The target, a cold shock domain-containing protein from Bacteria candidate phyla, presents a site rich in acidic side chains, interspersed with glycines and small nonpolar residues. A binder, here a nanobody, has to cover this surface while repaying the cost of stripping water from its carboxylates. All structures and outcomes described here are computed, and none is measured.

Target sequence: MIGSIKRLTDKGFGFIGVEGEEKDLFFHSSALVGVAFDELREGDAVSFETEDSDKGPRATNVQLASDDQSADADEDVA

Starting nanobody: QVQLVESVGGLVQPGDSLRLSCAASGPRVGSYNRAWFRQVPGKEREFVSHISFTGGTYYADSVEGRFTISRDSAKRTVYLQMNTLAPEDTAAYYCAAKRGFPYNRYDPNEYDSWGQGTLVTVSS

Numbering is sequential along each chain and follows no antibody scheme. Changed residues always belong to the binder, and their contact partners to the target. The starting design is the first lead.

## Trial 1: position 99

Isoleucine is put in place of Arg99, a CDR3 residue that forms a salt bridge with the target's Asp44, hydrogen-bonds to the Glu42 backbone and rests on Gly43. The result is a predicted loss, with no reliable binding pose. Isoleucine has neither a charge nor a side-chain hydrogen-bond donor, so it probably leaves this polar patch unsatisfied.

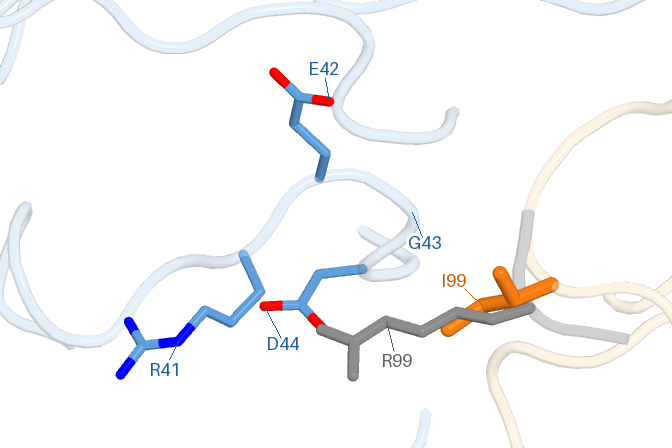
Isoleucine (orange) in place of Arg99 (gray), with target residues Arg41 to Asp44 in blue. Each close-up shows one of several predicted models, with close polar atoms joined by dashes; a bond that most other predictions lack is treated as absent in the text.

## Trial 2: positions 28 and 101

This variant has asparagine in place of Arg28 and proline in place of Phe101. Arg28, in CDR1, pairs with the target's Asp44, hydrogen-bonds to the Glu39 backbone and lies against Leu64 and Asp68. Phe101, in CDR3, covers Ser4, Gly17, Val18 and Glu19. Together the changes bring a predicted loss, and the complex cannot be modelled with confidence. Either the missing charge or the missing aromatic ring could be responsible.

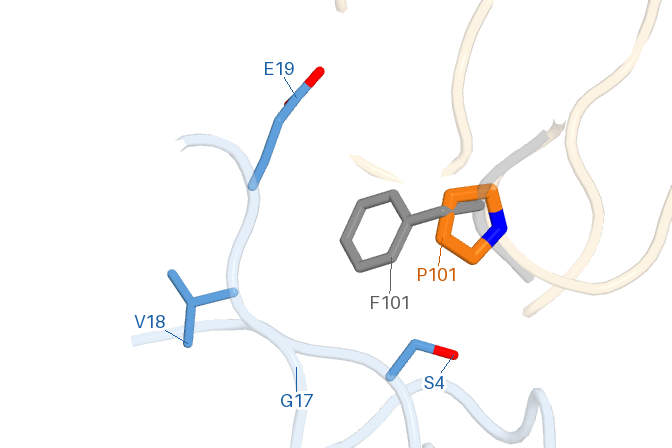
Proline in place of Phe101, laid onto the earlier pose, beside target Ser4 and Gly17 to Glu19.

## Trial 3: position 99

Lysine goes in place of Arg99, the partner of the target's Glu42, Gly43 and Asp44. A large predicted gain makes this the current lead. Lys99 keeps the salt bridge and the backbone hydrogen bond, and it now packs against Asp44 as well as Gly43. Its slimmer tip may fit better than a broad guanidinium group, although the contacts differ little for so large an effect.

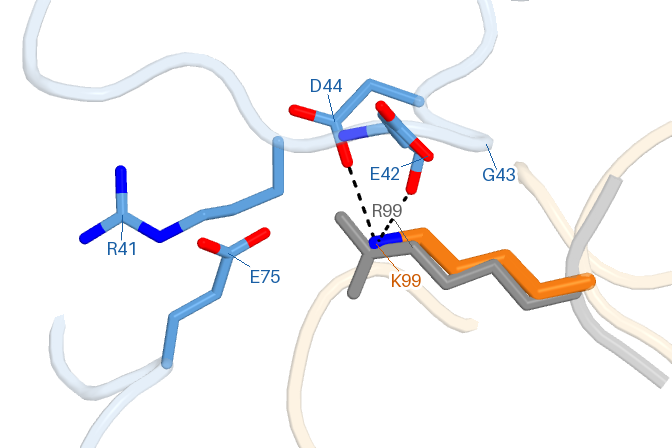
Lysine in place of Arg99, with target Arg41 to Asp44 and Glu75.

## Trial 4: position 99

Tryptophan is tried in place of Lys99, which holds the target's Glu42 to Asp44 segment. The predicted loss is large, and no dependable pose emerges. Both uncharged replacements fare worse than either basic residue, suggesting that the position needs a flexible positive side chain.

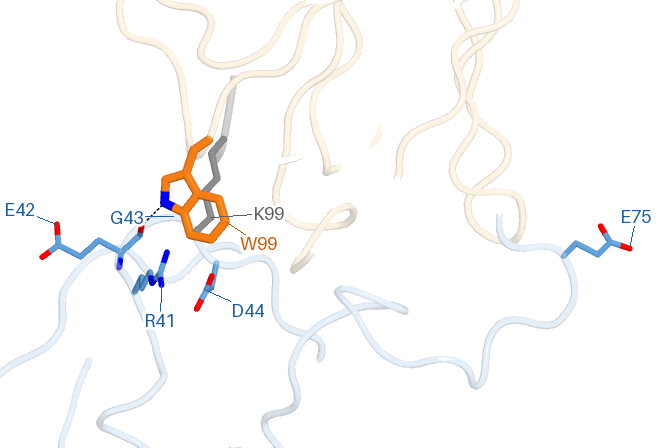
Tryptophan in place of Lys99, with target Arg41 to Asp44 and Glu75.

## Trial 5: position 105

The change is phenylalanine in place of Arg105, a CDR3 residue that forms a salt bridge with the target's Glu19 in the current lead. It gives a predicted loss. Phe105 finds no stable partner, the pose moves, and the binder's framework Ser73 loses its hydrogen bond to Asp67. Removing the charge pair may loosen this particular arrangement.

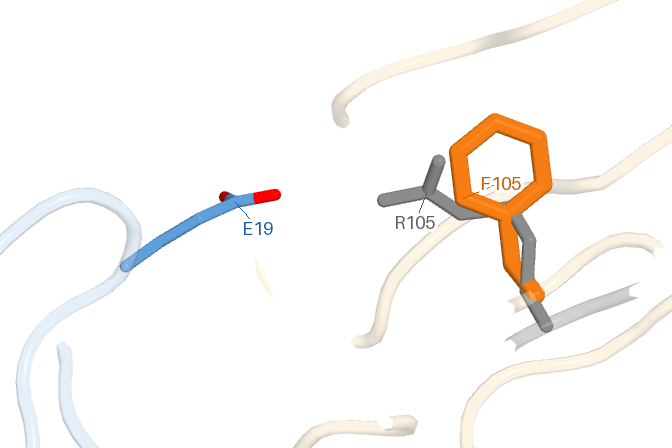
Phenylalanine in place of Arg105, with target Glu19.

## Trial 6: positions 28 and 58

Tryptophan in place of Arg28 is combined with phenylalanine in place of Tyr58. Arg28 contacts the target's Glu39, Asp44, Leu64 and Asp68, whereas Tyr58, in CDR2, only grazes Glu19. A large predicted loss follows, without a credible pose. Arg28 has more contacts to lose and is the likelier cause, but neither change is tested alone.

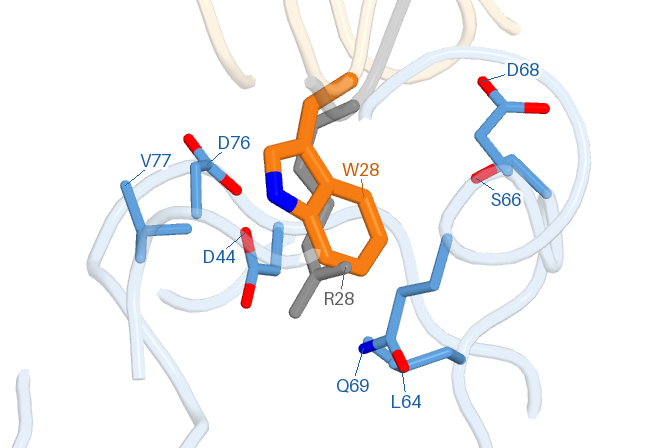
Tryptophan in place of Arg28, with target residues including Asp44, Leu64 and Asp68.

## Trial 7: position 30

Arginine is put in place of Gly30, whose backbone in CDR1 hydrogen-bonds to the target's Asp68. The variant shows a predicted loss. Arg30 packs against Asp67 and forms a salt bridge with it, but the backbone bonds from binder positions 30 and 31 to Asp68 disappear, as does the bond from the binder's Ser73 to Asp67. The new charge pair apparently does not repay the disrupted network.

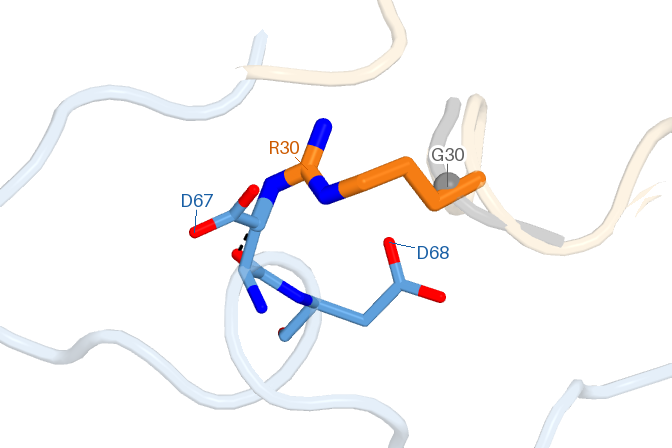
Arginine in place of Gly30, with target Asp67 and Asp68.

## Trial 8: position 53

This trial has isoleucine in place of Phe53, a CDR2 residue lying across the target's Ile2, Gly3, Ser4 and Ala45. The outcome is a predicted gain, and Ile53 joins Lys99 in the current lead. Isoleucine touches only Ile2 and Ala45, while the binder's Phe101 extends onto Gly3 and its Ser52 gains a hydrogen bond to Glu19. A smaller nonpolar side chain seems to let its neighbours settle closer.

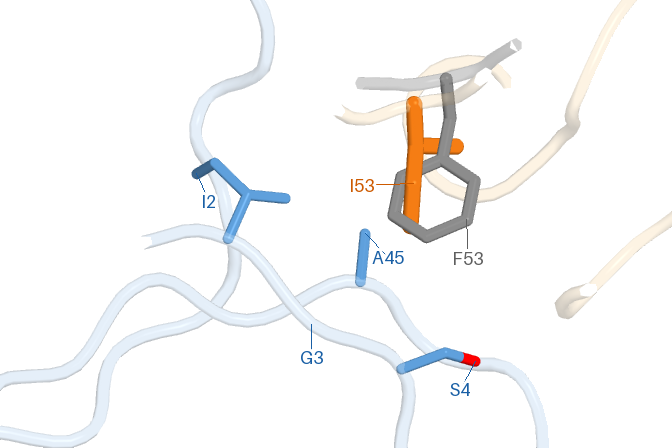
Isoleucine in place of Phe53, with target Ile2, Gly3, Ser4 and Ala45.

## Trial 9: position 26

Glutamine goes in place of Gly26, a CDR1 residue with no lasting target contact. The model returns a large predicted loss. Gln26 also finds no partner, yet the binder's Arg28 releases Glu39 and Leu64, and its Lys99 stops packing on Asp44. The effect looks indirect, perhaps because glycine permits a loop shape that other residues resist.

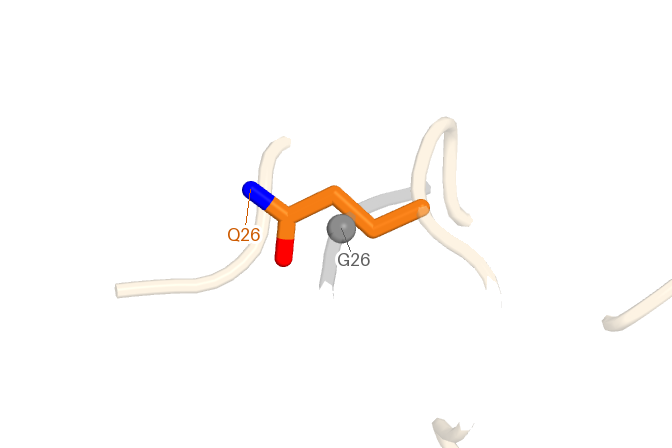
Glutamine in place of Gly26, with the old binder laid onto the new pose and no target residue near enough to draw.

## Trial 10: position 31

Asparagine is tried in place of Ser31, which in CDR1 sits against the target's Asp44 and Ala45 and hydrogen-bonds to the Ala45 backbone. The change causes a large predicted loss and leaves the pose uncertain. Asparagine can also form hydrogen bonds, so its extra bulk or different geometry is the probable obstacle.

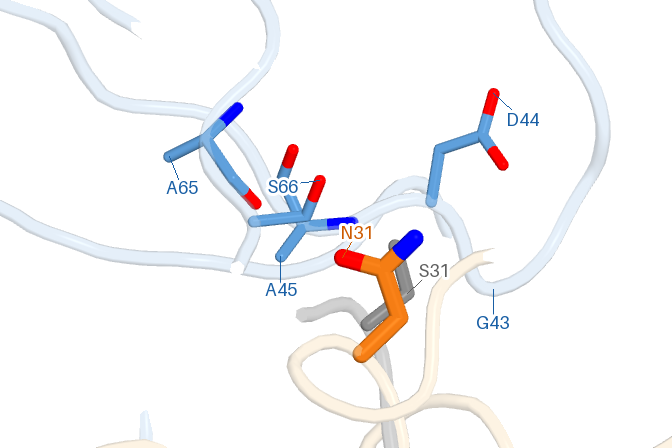
Asparagine in place of Ser31, with target Gly43 to Ala45, Ala65 and Ser66.

## Trial 11: position 53

The change is histidine in place of Ile53, which packs on the target's Ile2 and Ala45. A large predicted loss results, with no trustworthy docked arrangement. The larger phenylalanine is tolerated here, so polarity is a better explanation than size.

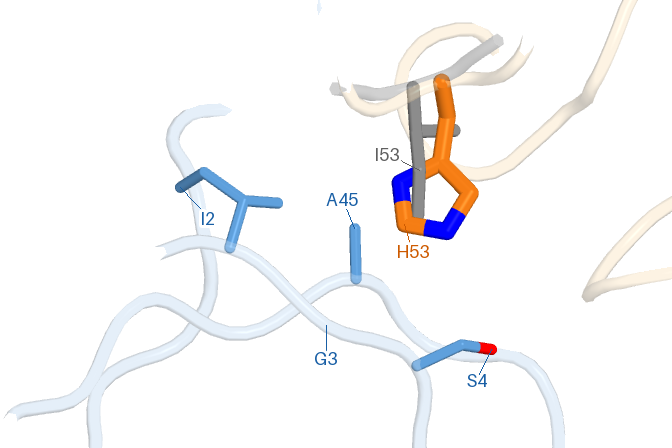
Histidine in place of Ile53, with target Ile2, Gly3, Ser4 and Ala45.

## Trial 12: position 26

Tyrosine is put in place of Gly26, which has no regular partner on the target. This produces a large predicted loss. Tyr26 makes no persistent contact, the binder shifts, and its Lys99 loses its packing on Asp44. Similar outcomes from two dissimilar side chains support a role for glycine in shaping CDR1.

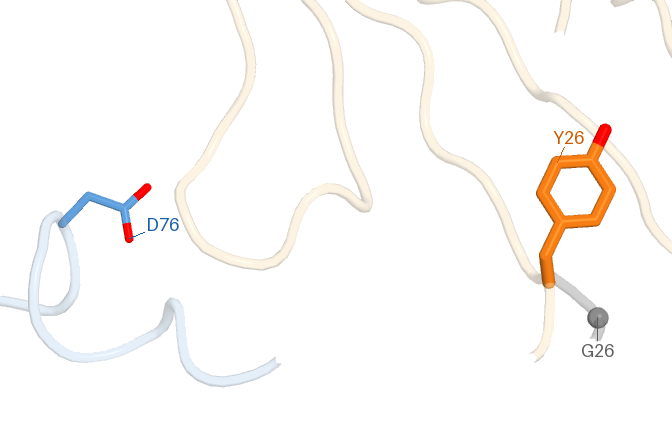
Tyrosine in place of Gly26, with target Asp76.

## Trial 13: positions 56 and 105

Arginine in place of Gly56 accompanies tyrosine in place of Arg105. Gly56, in CDR2, has no stable target contact, and Arg105 only brushes Glu19 in the current lead. The pair yields a predicted gain, and both changes are carried forward. Arg56 packs against the target's Glu19, while Tyr105 has no consistent partner. Arginine plausibly suits that acidic neighbour, and Arg105 has less to lose than in trial 5, but the credit cannot be divided.

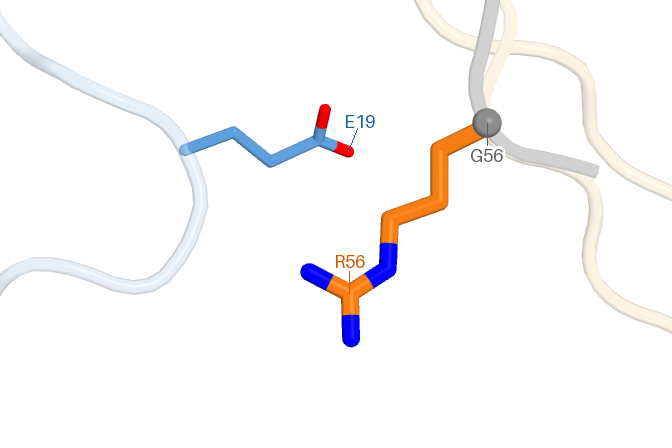
Arginine in place of Gly56, with target Glu19.

## Trial 14: position 31

Histidine goes in place of Ser31, which now hydrogen-bonds to the target's Asp68 through backbone and side chain, besides contacting Asp44 and Ala45. The predicted loss is large. In a displaced pose, His31 bonds to the Ala45 and Ala65 backbones and packs on Ala45 and Leu64. The binder's Gly100 and Phe101 gain backbone bonds to Gly43, Ser4 and Lys6, but binder positions 28, 30 and 31 all release Asp68, and Arg28 also loses Glu39. As with asparagine, the side chain seems too large for serine's niche.

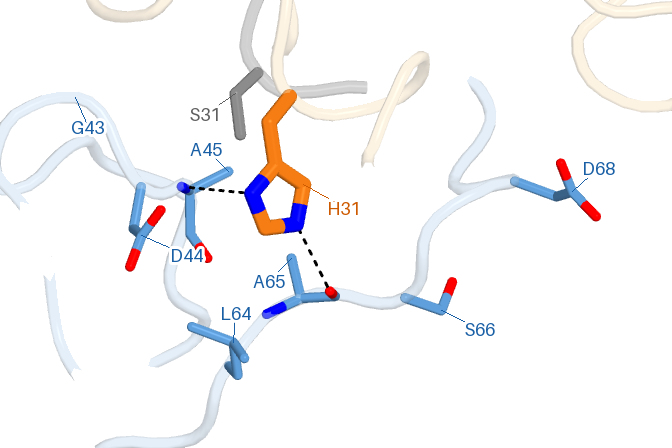
Histidine in place of Ser31, with target residues including Asp44, Ala45, Leu64, Ala65 and Asp68.

## Trial 15: position 100

Methionine is tried in place of Gly100, a CDR3 residue in marginal contact with the target's Ser4 and Gly43. The prediction is a loss. Met100 packs on Lys6, Glu42 and Gly43, but the binder's Arg28 leaves Leu64 and Asp68 and approaches the like-charged target Arg41. The binder's Gly30 also loses its bond to Asp68. Added bulk in CDR3 may lever CDR1 out of position.

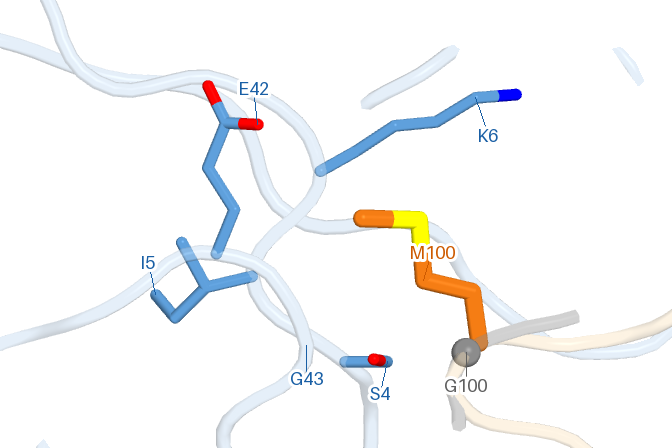
Methionine in place of Gly100, with target Ser4 to Lys6, Glu42 and Gly43.

## Trial 16: position 54

Arginine is put in place of Thr54, a CDR2 residue that packs on the target's Ile2 and hydrogen-bonds to Glu19. A large predicted loss ensues, and no convincing pose is found. Despite its complementary charge, arginine is probably too long for a spot where threonine serves both a nonpolar and an acidic neighbour.

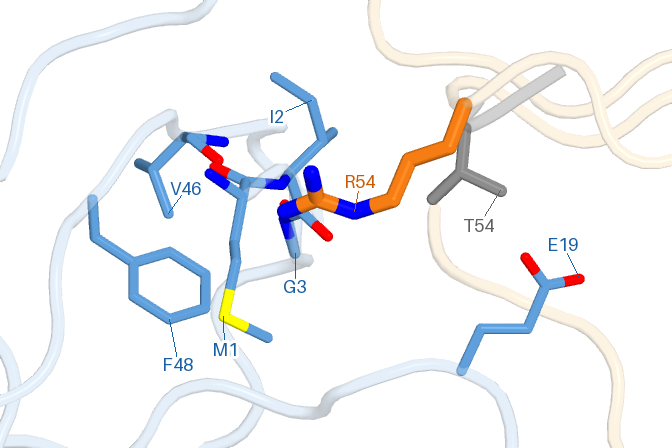
Arginine in place of Thr54, laid onto the earlier pose, with target residues including Ile2, Gly3 and Glu19.

## What the predictions favor

The best design is the lead from trial 13, carrying Ile53, Arg56, Lys99 and Tyr105. It shows a large predicted gain over the start, and its interface is modelled with confidence.

Final nanobody: QVQLVESVGGLVQPGDSLRLSCAASGPRVGSYNRAWFRQVPGKEREFVSHISITGRTYYADSVEGRFTISRDSAKRTVYLQMNTLAPEDTAAYYCAAKKGFPYNYYDPNEYDSWGQGTLVTVSS

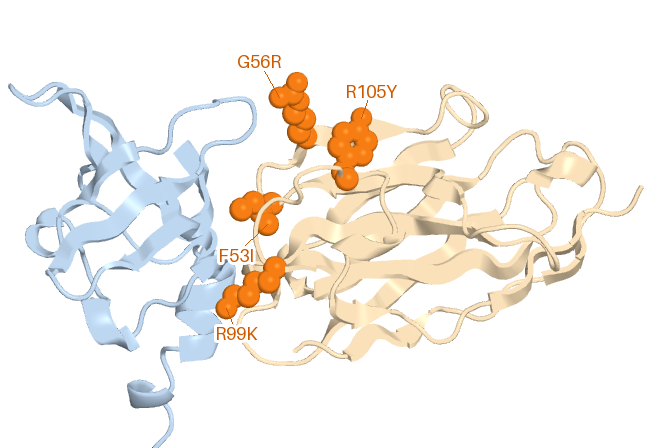
The final complex, with the target pale blue, the binder pale orange and side chains that differ from the start as orange spheres.

The predictions favor positive charge at the target's Asp44, supplied by the binder's Arg28 and by position 99, where lysine outperforms arginine. The target's Asp68 is held by the binder's Gly30 and small, polar Ser31, and Asp67 by its Ser73. The target's Glu19 accepts hydroxyl groups from binder Ser52, Thr54 and Tyr58, with Arg56 alongside. A compact nonpolar residue at binder position 53 suits the target's Ile2 and Ala45, while the ring of binder Phe101 covers Gly3, Ser4 and Gly17 to Glu19.

The predictions disfavor uncharged residues at binder position 99, a polar ring at 53, larger side chains at 31 and 54, and replacement of the glycines at 26, 30 and 100. Even on this acidic surface, an added arginine is disfavored where it displaces existing hydrogen bonds.